Researcher: Let's start with the surface the binder covers. It is largely greasy: a helical stretch from Tyr121 to Met138, with Leu122, Leu126, Leu127, Met130, Ile131 and Val134 facing the binder. Beside it lie a loop around Gly72 to Phe77 and a strand edge at Gly160, Leu161 and Lys162. The target is an NAD(P)-binding domain-containing protein from Vertebrata, and the sequence here may be only one domain of it.

Target sequence: MKIALLGATGQTGQYLVKQALEQGHTVTAIVRNPEKLTVHHDNLKVVKADIFSANSLKTHFKDQDVVMSCLGFPASFFSVVTGYTMSMAAVIGAMREARVNRVITMTSWYTEPNSGTQSSYLIRFLLLPMIRSVLNNMYEMESFLQETQDINWTVVRPPGLKNLPATAQEFLTHEGYFVPDSSGQPARSAVGRGDVARFMLSLLNNNAWVKQGVAITTK

The binder is a nanobody, and it reaches this surface mostly through CDR3.

Starting nanobody: QVQLQESGGGLVQAGGSLRLSCTYSGQTSGIAAMGWFRQAPGKERETVATIIFSTGSTQYADAVKGRFTISRDNAKDTVYLEMNSLKPEDTAVYYCASISLDYAAHYEINWGQGTQVTVSS

Backbone model:
């Protein structure tokens, strides 16, 4: 398949580029700083574009089969985060013009404001307040996608991330904002970035999560 | 990755004091917060005290408020828990934990191995 990828220079995006190329896909990596992406491959094209401009993106979406995004934006205590909503609005606008109708993007566990109440004290009272600005904008982006009827979107929600390569471990999935165990408490609350990439690529052959969000972890 | 090592636990009589240390090493530039947690036999692990690195803001469990103090020494890459007026109820394994954030606010949580604190009556 032909993949237009945003966030390729990020840690998860680098696993996604590597795995997509190994699986025989063609990748157009859309980046701000091309020199940060050191992978070279005959099926990899690296282009520079403004991720907040539909006009900048649409030329790179032409003839693509799917758009994937691993974009991330930093937390802020004193200002709102807008990068998730602004970049996705540009992506959707460009997809409509290029007539690409499949997007797979990444947010996080706990993006819905009340979904953290079953988590540990460390997560609920320390972590989530620290990253609330990011979670809010991720949730706003998800809400925007839920109103988007002409695009086959999927939102992948991972827990805490470790910089580890893909494994053969089985995924656990849930339609909510975390993966519960049998008692309703959060299951394994960390995954490798390589496994997030493995899951996102598996969605190319699986329509189960079209127009849905999916929380993931590994067993 | 961040490595955490606790020390300073031991046996102390009720009313006594201990100072726990947690030395952090490895990829420490991303640490946004640290805390002390404890687990008594047969109980769930609970928060004792936390500190946010960027602001110095601290928070304490009600059971230890006024008796315990969390602090950070940047020069020594160490977070302390000063425990005063110790009670038998404070008997537990004490754990240090860190939260690291990357540029994109992806998080990683790391735990130390724990240090035993035993308060005799």
């Amino acid at each position: 398949m032909k993949i237009a990828l945003l966030g390729a220079t990020g840690q998860t995006g680098q696993y996604l580029v590597k795995q997509a190329l190994e699986q025989g896909h063609t990748v157009t990596a859309i980046v701000r700083n091309p020199e940060k992406l050191t992978v070279h491959h005959d099926n990899l094209k690296v282009v520079k574009a403004d991720i907040f401009s539909a006009n900048s993106l649409k030329t790179h979406f032409k003839d693509q089969d799917v758009v994937m995004s691993c974009l991330g934006f930093p937390a802020s205590f004193f200002s709102v985060v807008t990068g998730y909503t602004m970049s996705m609005a540009a992506v959707i606008g460009a997809m409509r013009e290029a007539r690409v109708n499949r997007v797979i993007t990444m947010t996080s566990w706990y993006t819905e404001p009340n979904s953290g109440t079953q988590s540990s004290y460390l997560i609920r009272f320390l972590l989530l307040p620290m990253i609330r600005s990011v979670l809010n904008n991720m949730y706003e982006m998800e809400s925007f996608l839920q109103e988007t009827q002409d695009i086959n979107w999927t939102v992948v929600r991972p827990p805490g991330l470790k910089n580890l390569p893909a494994t053969a471990q089985e995924f656990l999935t849930h339609e909510g904002y975390f993966v519960p165990d049998s008692s309703g408490q959060p299951a394994r609350s960390a995954v490798g970035r390589g496994d997030v990439a493995r899951f996102m690529l598996s969605l190319l052959n699986n329509n189960a999560w079209v127009k849905q969000g999916v929380a993931i972890t590994t067993k | 990755q961040v490595q955490l090592q606790e020390s300073g636990g031991g046996l102390v009589q009720a009313g006594g004091s201990l100072r726990l240390s947690c030395t952090y090493s490895g990829q420490t530039s991303g640490i946004a917060a640290m805390g002390w947690f404890r687990q008594a036999p047969g109980k769930e692990r609970e928060t004792v005290a936390t500190i946010i690195f960027s602001t110095g803001s601290t928070q304490y469990a009600d059971a230890v408020k006024g008796r315990f103090t969390i602090s950070r020494d940047n020069a020594k890459d160490t977070v302390y828990l000063e425990m005063n007026s110790l009670k038998p109820e404070d008997t537990a394994v004490y754990y240090c934990a860190s939260i690291s954030l990357d540029y994109a606010a992806h998080y990683e949580i790391n735990w130390g191995q724990g240090t035993q604190v035993t308060v005799s009556s």

Modeller: Residue numbers simply count along each chain as shown, not by an antibody numbering scheme. Every structure and every binding effect we discuss is calculated; none of it is measured. Each variant is compared with the current lead, which at this point is the starting nanobody.

Researcher: Then take p.Tyr103Met, in the middle of CDR3. The binder's Tyr103 rests against the target's Pro74. What does the swap do?

Modeller: Computed binding goes up, so Met103 is carried forward. The contacts don't say why: methionine lies against Pro74 just as tyrosine does. What changes is the character of the side chain, from an aromatic ring with a hydroxyl to a flexible, wholly nonpolar chain. This spot evidently doesn't need the ring in the model.

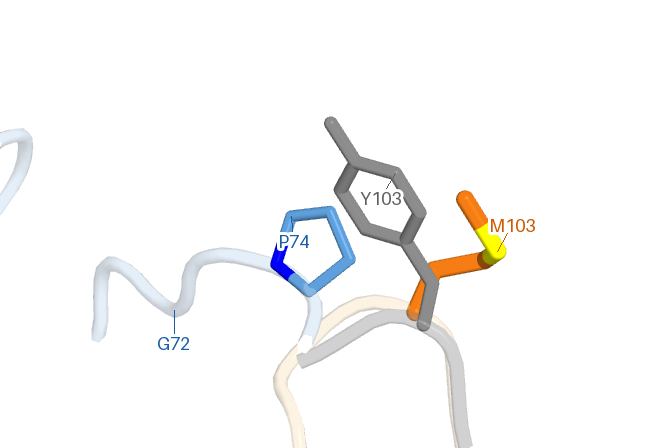
Close-up of p.Tyr103Met, with the old side chain in gray, the new one in orange, and the target's Gly72 and Pro74 in blue. Dashes in these pictures mark polar contacts in a single prediction; the text follows the consensus of the predictions, so the two can differ.

Researcher: Next is p.Ile99Val, near the start of CDR3. Ile99 sits over the target's helical patch, touching Leu122, Leu126, Leu127 and Met130.

Modeller: That swap is predicted to be neutral, and the current lead stays as it is. Valine is one carbon shorter and keeps only the Leu126 contact. Elsewhere, the binder's Tyr107 picks up Ile131, which may help offset the loss. A somewhat smaller branched side chain seems tolerable here.

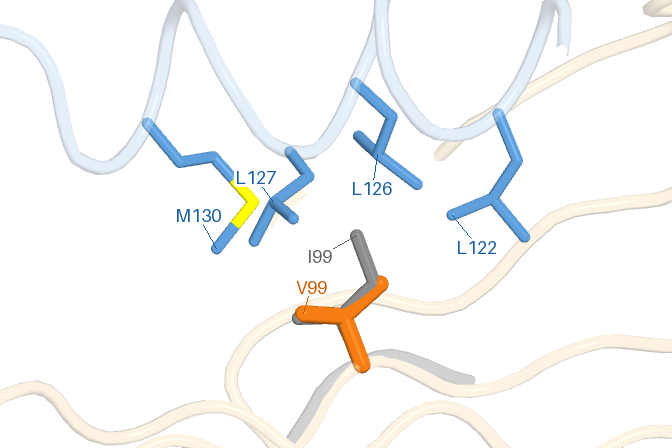
Close-up of p.Ile99Val beside the target's Leu122, Leu126, Leu127 and Met130.

Researcher: What about p.Ala33Gly in CDR1? Ala33 is small, but it touches Leu126 and Met130 on the target.

Modeller: The modelled interaction gets weaker, so alanine stays. Glycine has no side chain beyond a hydrogen, and its contact with Leu126 and Met130 all but disappears. Ile109 of the binder also loses Ile123, while Tyr107 gains Ile131. The likely reason is the missing methyl group, which leaves less nonpolar surface against the helix.

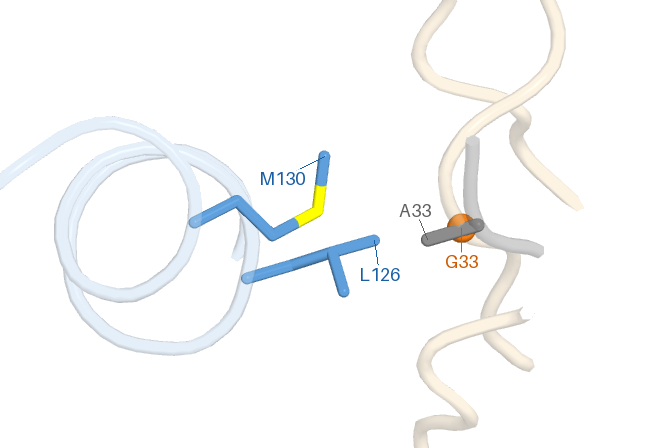
Close-up of p.Ala33Gly beside the target's Leu126 and Met130.

Researcher: Now p.Tyr107Val, toward the end of CDR3. Tyr107 packs against Leu127, Pro159 and Gly160. Its side chain hydrogen-bonds to the backbone of Gly160, and its own backbone pairs with that of Leu161.

Modeller: This swap is strongly disfavored by the calculation and isn't kept. The model no longer settles on a trustworthy placement of the binder, so there are no new contacts to interpret. Valine lacks both the aromatic ring and the hydroxyl, so it can't replace the tyrosine side chain's packing and hydrogen bond together. That probably accounts for much of the drop.

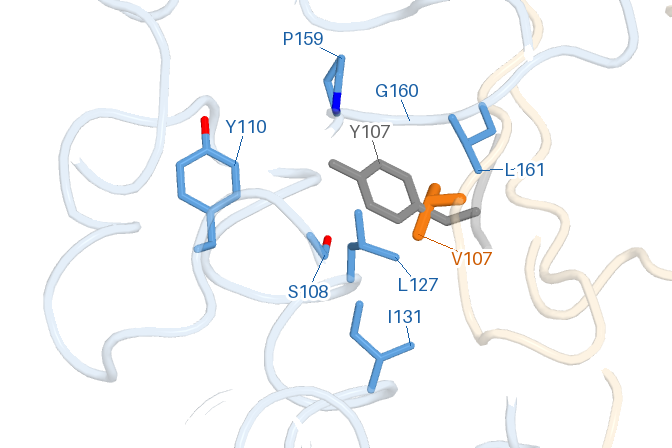
Close-up of p.Tyr107Val beside the target's Ser108, Tyr110, Leu127, Ile131, Pro159, Gly160 and Leu161.

Researcher: And p.Ile109Phe, close to the end of CDR3? Ile109 lies against Leu122 and Ile123 of the target.

Modeller: The modelled interface deteriorates badly, and isoleucine remains in the current lead. Again the prediction gives no reliable pose, so what phenylalanine would touch is unknown. Both side chains are nonpolar, so polarity isn't the issue. The larger, flat ring may simply not fit where isoleucine does.

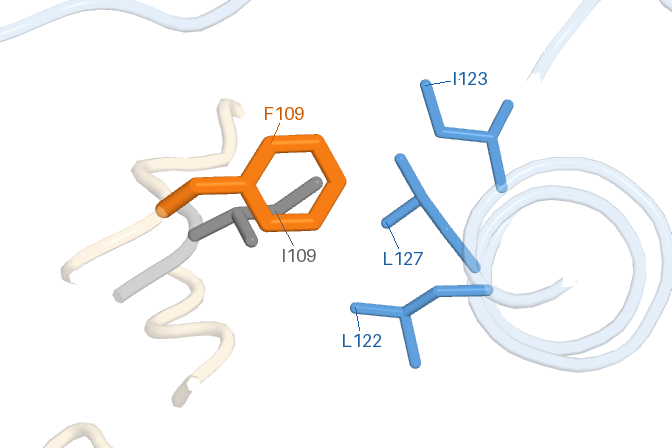
Close-up of p.Ile109Phe beside the target's Leu122, Ile123 and Leu127.

Researcher: Consider p.His106Arg, next to that tyrosine in CDR3. His106 packs on the target's Met106 and Leu161.

Modeller: The swap is favored by the calculation, and Arg106 joins Met103 in the current lead. The arginine side chain hydrogen-bonds to the backbone of Thr107 and still packs on Leu161, though the Met106 contact drops out of this pose. Tyr107 gains Ile131, while Met103 loses Pro74. A plausible reason is that arginine is long and polar at its tip, so it can combine packing with a hydrogen bond.

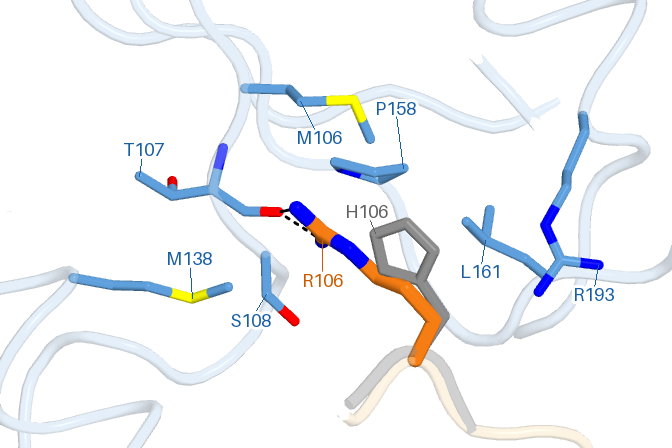
Close-up of p.His106Arg beside the target's Met106, Thr107, Ser108, Met138, Pro158, Leu161 and Arg193.

Researcher: Ala105 is the neighbor on the other side, and it touches Val134. What happens with p.Ala105Met?

Modeller: Computed binding barely moves, so alanine is retained. That is instructive, because methionine reaches much more of the target: Ala75, Ser76, Phe77 and Ile131 as well as Val134. Thr47 also gains Tyr121, and the backbone of Met103 pairs with that of Ala75. On the other side of the ledger, Asp102 loses its hydrogen bond to Gln11. That loss may offset some of the gain, but the contacts don't settle the matter.

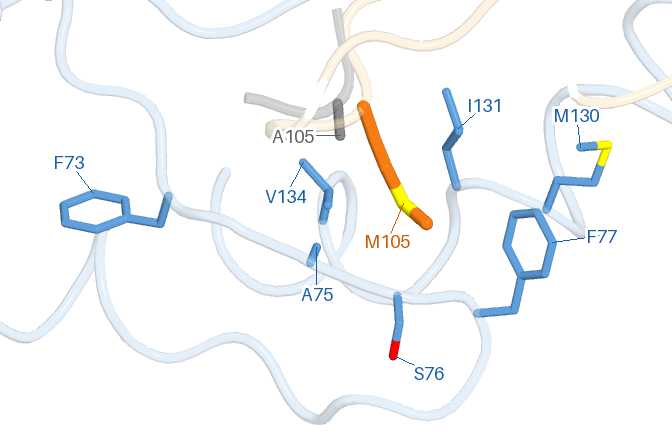
Close-up of p.Ala105Met beside the target's Phe73, Ala75, Ser76, Phe77, Met130, Ile131 and Val134.

Researcher: Then there is p.Glu108Thr. Glu108 lies along the target's Lys162, at the strand edge.

Modeller: This one is predicted to be deleterious, and glutamate stays. Threonine still touches Lys162, and its side chain even gains a hydrogen bond to the backbone of Leu161, so the listed contacts don't explain the loss. One possibility is size: threonine is shorter than glutamate and may cover less of the lysine.

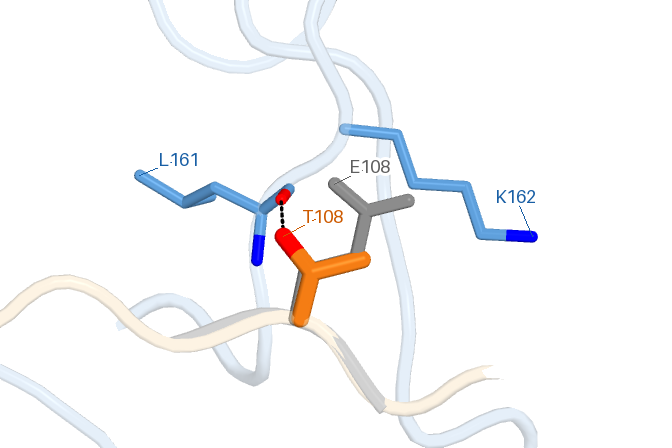
Close-up of p.Glu108Thr beside the target's Leu161 and Lys162.

Researcher: How does p.Leu101Pro fare? Leu101 is in CDR3 and packs on Ile131.

Modeller: Computed binding goes down steeply, and the current lead keeps leucine. No dependable pose comes out, so the fate of the Ile131 contact can't be read. Proline is nonpolar too, but it is smaller and its ring restricts the backbone. The loop may therefore struggle to hold its shape.

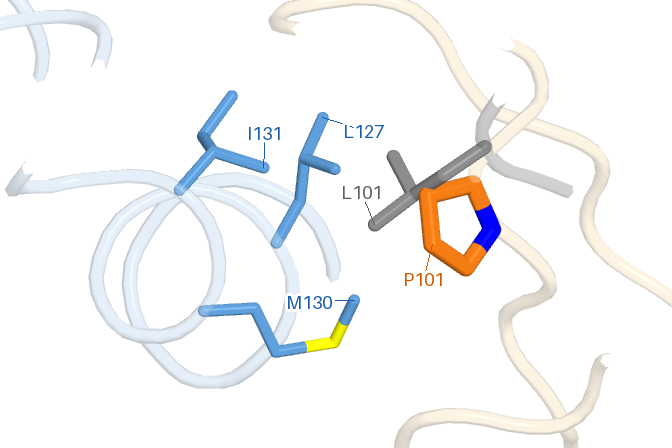
Close-up of p.Leu101Pro beside the target's Leu127, Met130 and Ile131.

Researcher: Moving to CDR2, p.Thr50Ala changes a residue that sits against Leu126.

Modeller: The modelled interface deteriorates, so threonine is kept. Alanine still touches Leu126, and Thr47 of the binder gains Tyr121, so the contact picture looks no poorer. Alanine is smaller and has no hydroxyl, but nothing in the contacts shows which difference matters, if either does.

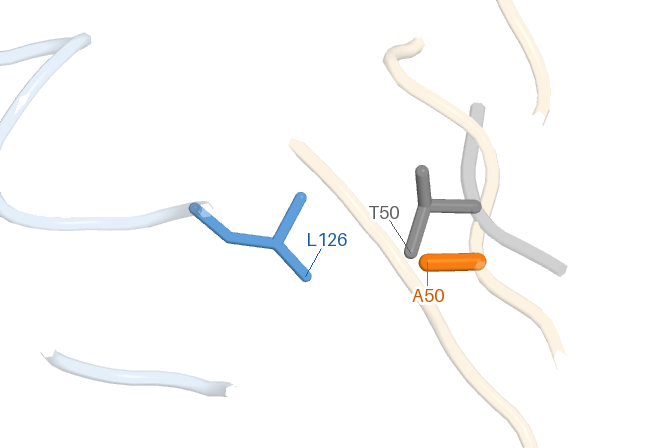
Close-up of p.Thr50Ala beside the target's Leu126.

Researcher: What about p.Ala97Met, at the very start of CDR3? Ala97 only grazes Leu122.

Modeller: The modelled interaction gets stronger, and Met97 is carried forward alongside Met103 and Arg106. The longer side chain now packs properly on Leu122. There is some reshuffling: Ile99 gives up Leu122 and Ile109 gives up Ile123. The likely gain is extra nonpolar surface against a leucine that alanine is too short to cover.

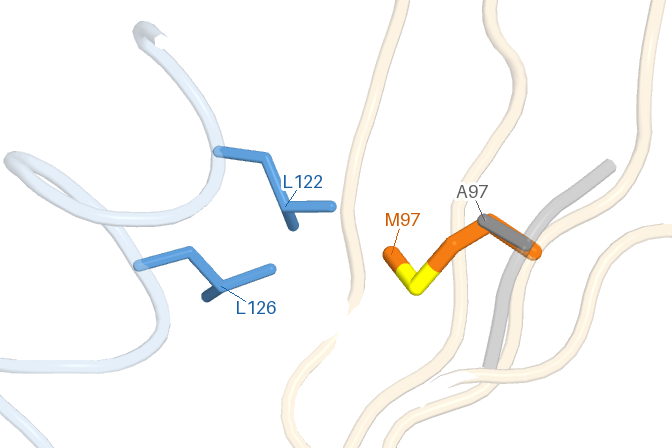
Close-up of p.Ala97Met beside the target's Leu122 and Leu126.

Researcher: With arginine now at position 106, p.Arg106Ala tests that side chain directly. In the current lead it packs on Met106 and Leu161 and hydrogen-bonds to the backbone of Thr107.

Modeller: The swap is disfavored by the calculation, so arginine stays. Alanine keeps a contact with Leu161 but loses Met106 and the hydrogen bond. It is both short and nonpolar, which probably explains the drop. The result agrees with the earlier histidine comparison: in the model, a long polar side chain earns its place here.

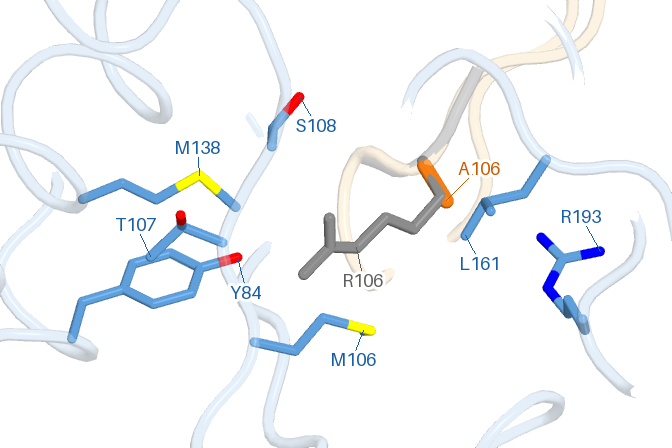
Close-up of p.Arg106Ala beside the target's Tyr84, Met106, Thr107, Ser108, Met138, Leu161 and Arg193.

Researcher: Back to position 107 with p.Tyr107Leu. Leucine is larger than the valine we looked at before. Tyr107 now packs on Leu127, Ile131, Pro159 and Gly160, with the same hydrogen bonds to Gly160 and Leu161.

Modeller: Computed binding again goes down sharply, and tyrosine is retained. As with valine, the model finds no pose it can stand behind. Leucine restores some nonpolar bulk but neither the ring nor the hydroxyl, so bulk alone seems not to be enough. These variants can't tell us whether the ring or the hydroxyl matters more.

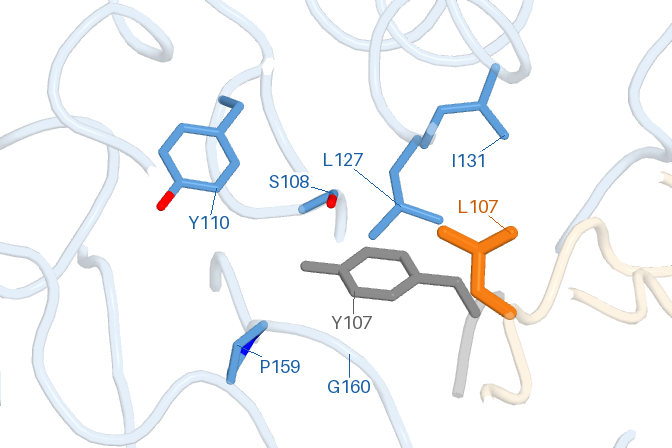
Close-up of p.Tyr107Leu beside the target's Ser108, Tyr110, Leu127, Ile131, Pro159 and Gly160.

Researcher: And position 33 again, this time going larger, with p.Ala33Phe?

Modeller: It is predicted to be strongly deleterious, so alanine stays. Yet Phe33 touches more of the target than alanine does, adding Leu122 and Leu127 to Leu126 and Met130, and the binder's Ala32 gains Met130. The cost appears elsewhere: Ile99 loses Leu126, Ile109 loses Leu122, and Glu108 loses its salt bridge with Lys162. The bulky ring probably crowds the interface and disturbs its neighbors.

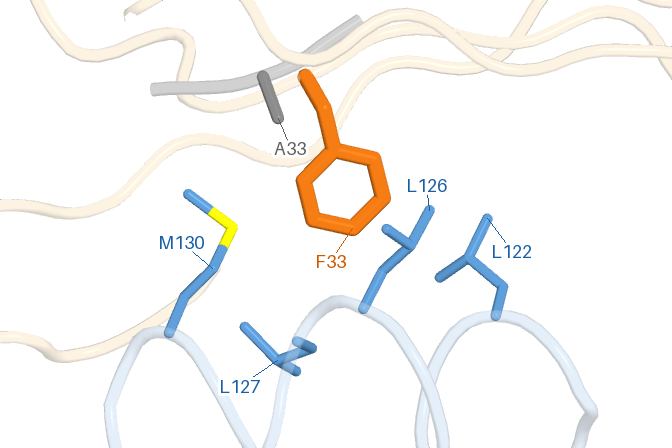
Close-up of p.Ala33Phe beside the target's Leu122, Leu126, Leu127 and Met130.

Researcher: Position 108 comes up again too, as p.Glu108Leu. In the current lead, Glu108 both packs on Lys162 and forms a salt bridge with it.

Modeller: The calculation sees no real difference, and glutamate remains. Leucine can't form the salt bridge, but it still packs on Lys162, and Gln1 of the binder now touches that lysine as well. So the charge doesn't look essential in the model. The result is compatible with threonine failing because it is too small, though that remains a guess.

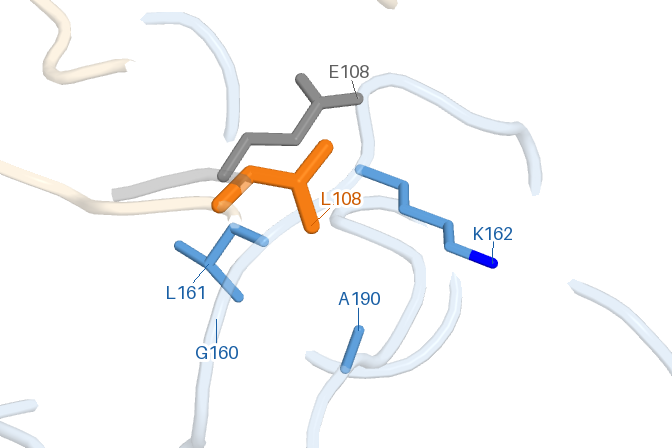
Close-up of p.Glu108Leu beside the target's Gly160, Leu161, Lys162 and Ala190.

Researcher: So where does the current lead end up?

Modeller: It is the starting nanobody with p.Tyr103Met + p.His106Arg + p.Ala97Met, and its computed binding is far stronger than the starting design's.

Final nanobody: QVQLQESGGGLVQAGGSLRLSCTYSGQTSGIAAMGWFRQAPGKERETVATIIFSTGSTQYADAVKGRFTISRDNAKDTVYLEMNSLKPEDTAVYYCMSISLDMAARYEINWGQGTQVTVSS

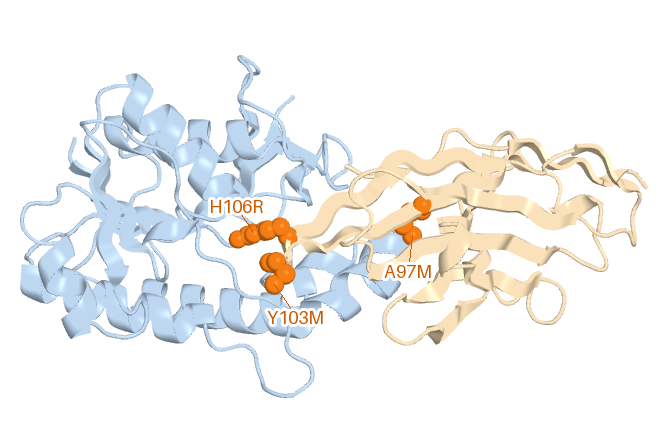
The whole final complex, with the target in pale blue, the binder in pale orange, and the side chains that differ from the start shown as orange spheres.

Researcher: What, then, does this target want from a binder?

Modeller: The predictions favor a CDR3 that lays nonpolar side chains over the helical patch and anchors itself at the strand edge. Tyrosine at 107 is the clearest requirement, since neither valine nor leucine replaces it. Position 106 favors a long, polar side chain: arginine does better than histidine or alanine there, probably by pairing contact with Leu161 with a hydrogen bond to the backbone of Thr107.

Over the helix, position 97 favors methionine, which covers Leu122. Position 99 accepts isoleucine or valine. Isoleucine at 109 and leucine at 101 are best left alone, given how badly phenylalanine and proline do in their places.

Researcher: And the smaller positions?

Modeller: Position 33 favors alanine: glycine gives too little and phenylalanine probably too much. Threonine at 50 is preferred to alanine, for reasons the contacts don't show. At 103, methionine is preferred to tyrosine, also without a clear cause; in the final pose it has no notable contact with the target. Position 108 takes glutamate or leucine against Lys162, but not threonine. At 105, alanine suffices, and methionine adds contacts without predicted benefit.

What to avoid is bulk forced into tight places, proline at 101, and the assumption that more contacts mean stronger binding. Phe33 and Met105 both argue against that, at least in the model. Whether any of these nanobodies binds in reality is still unknown.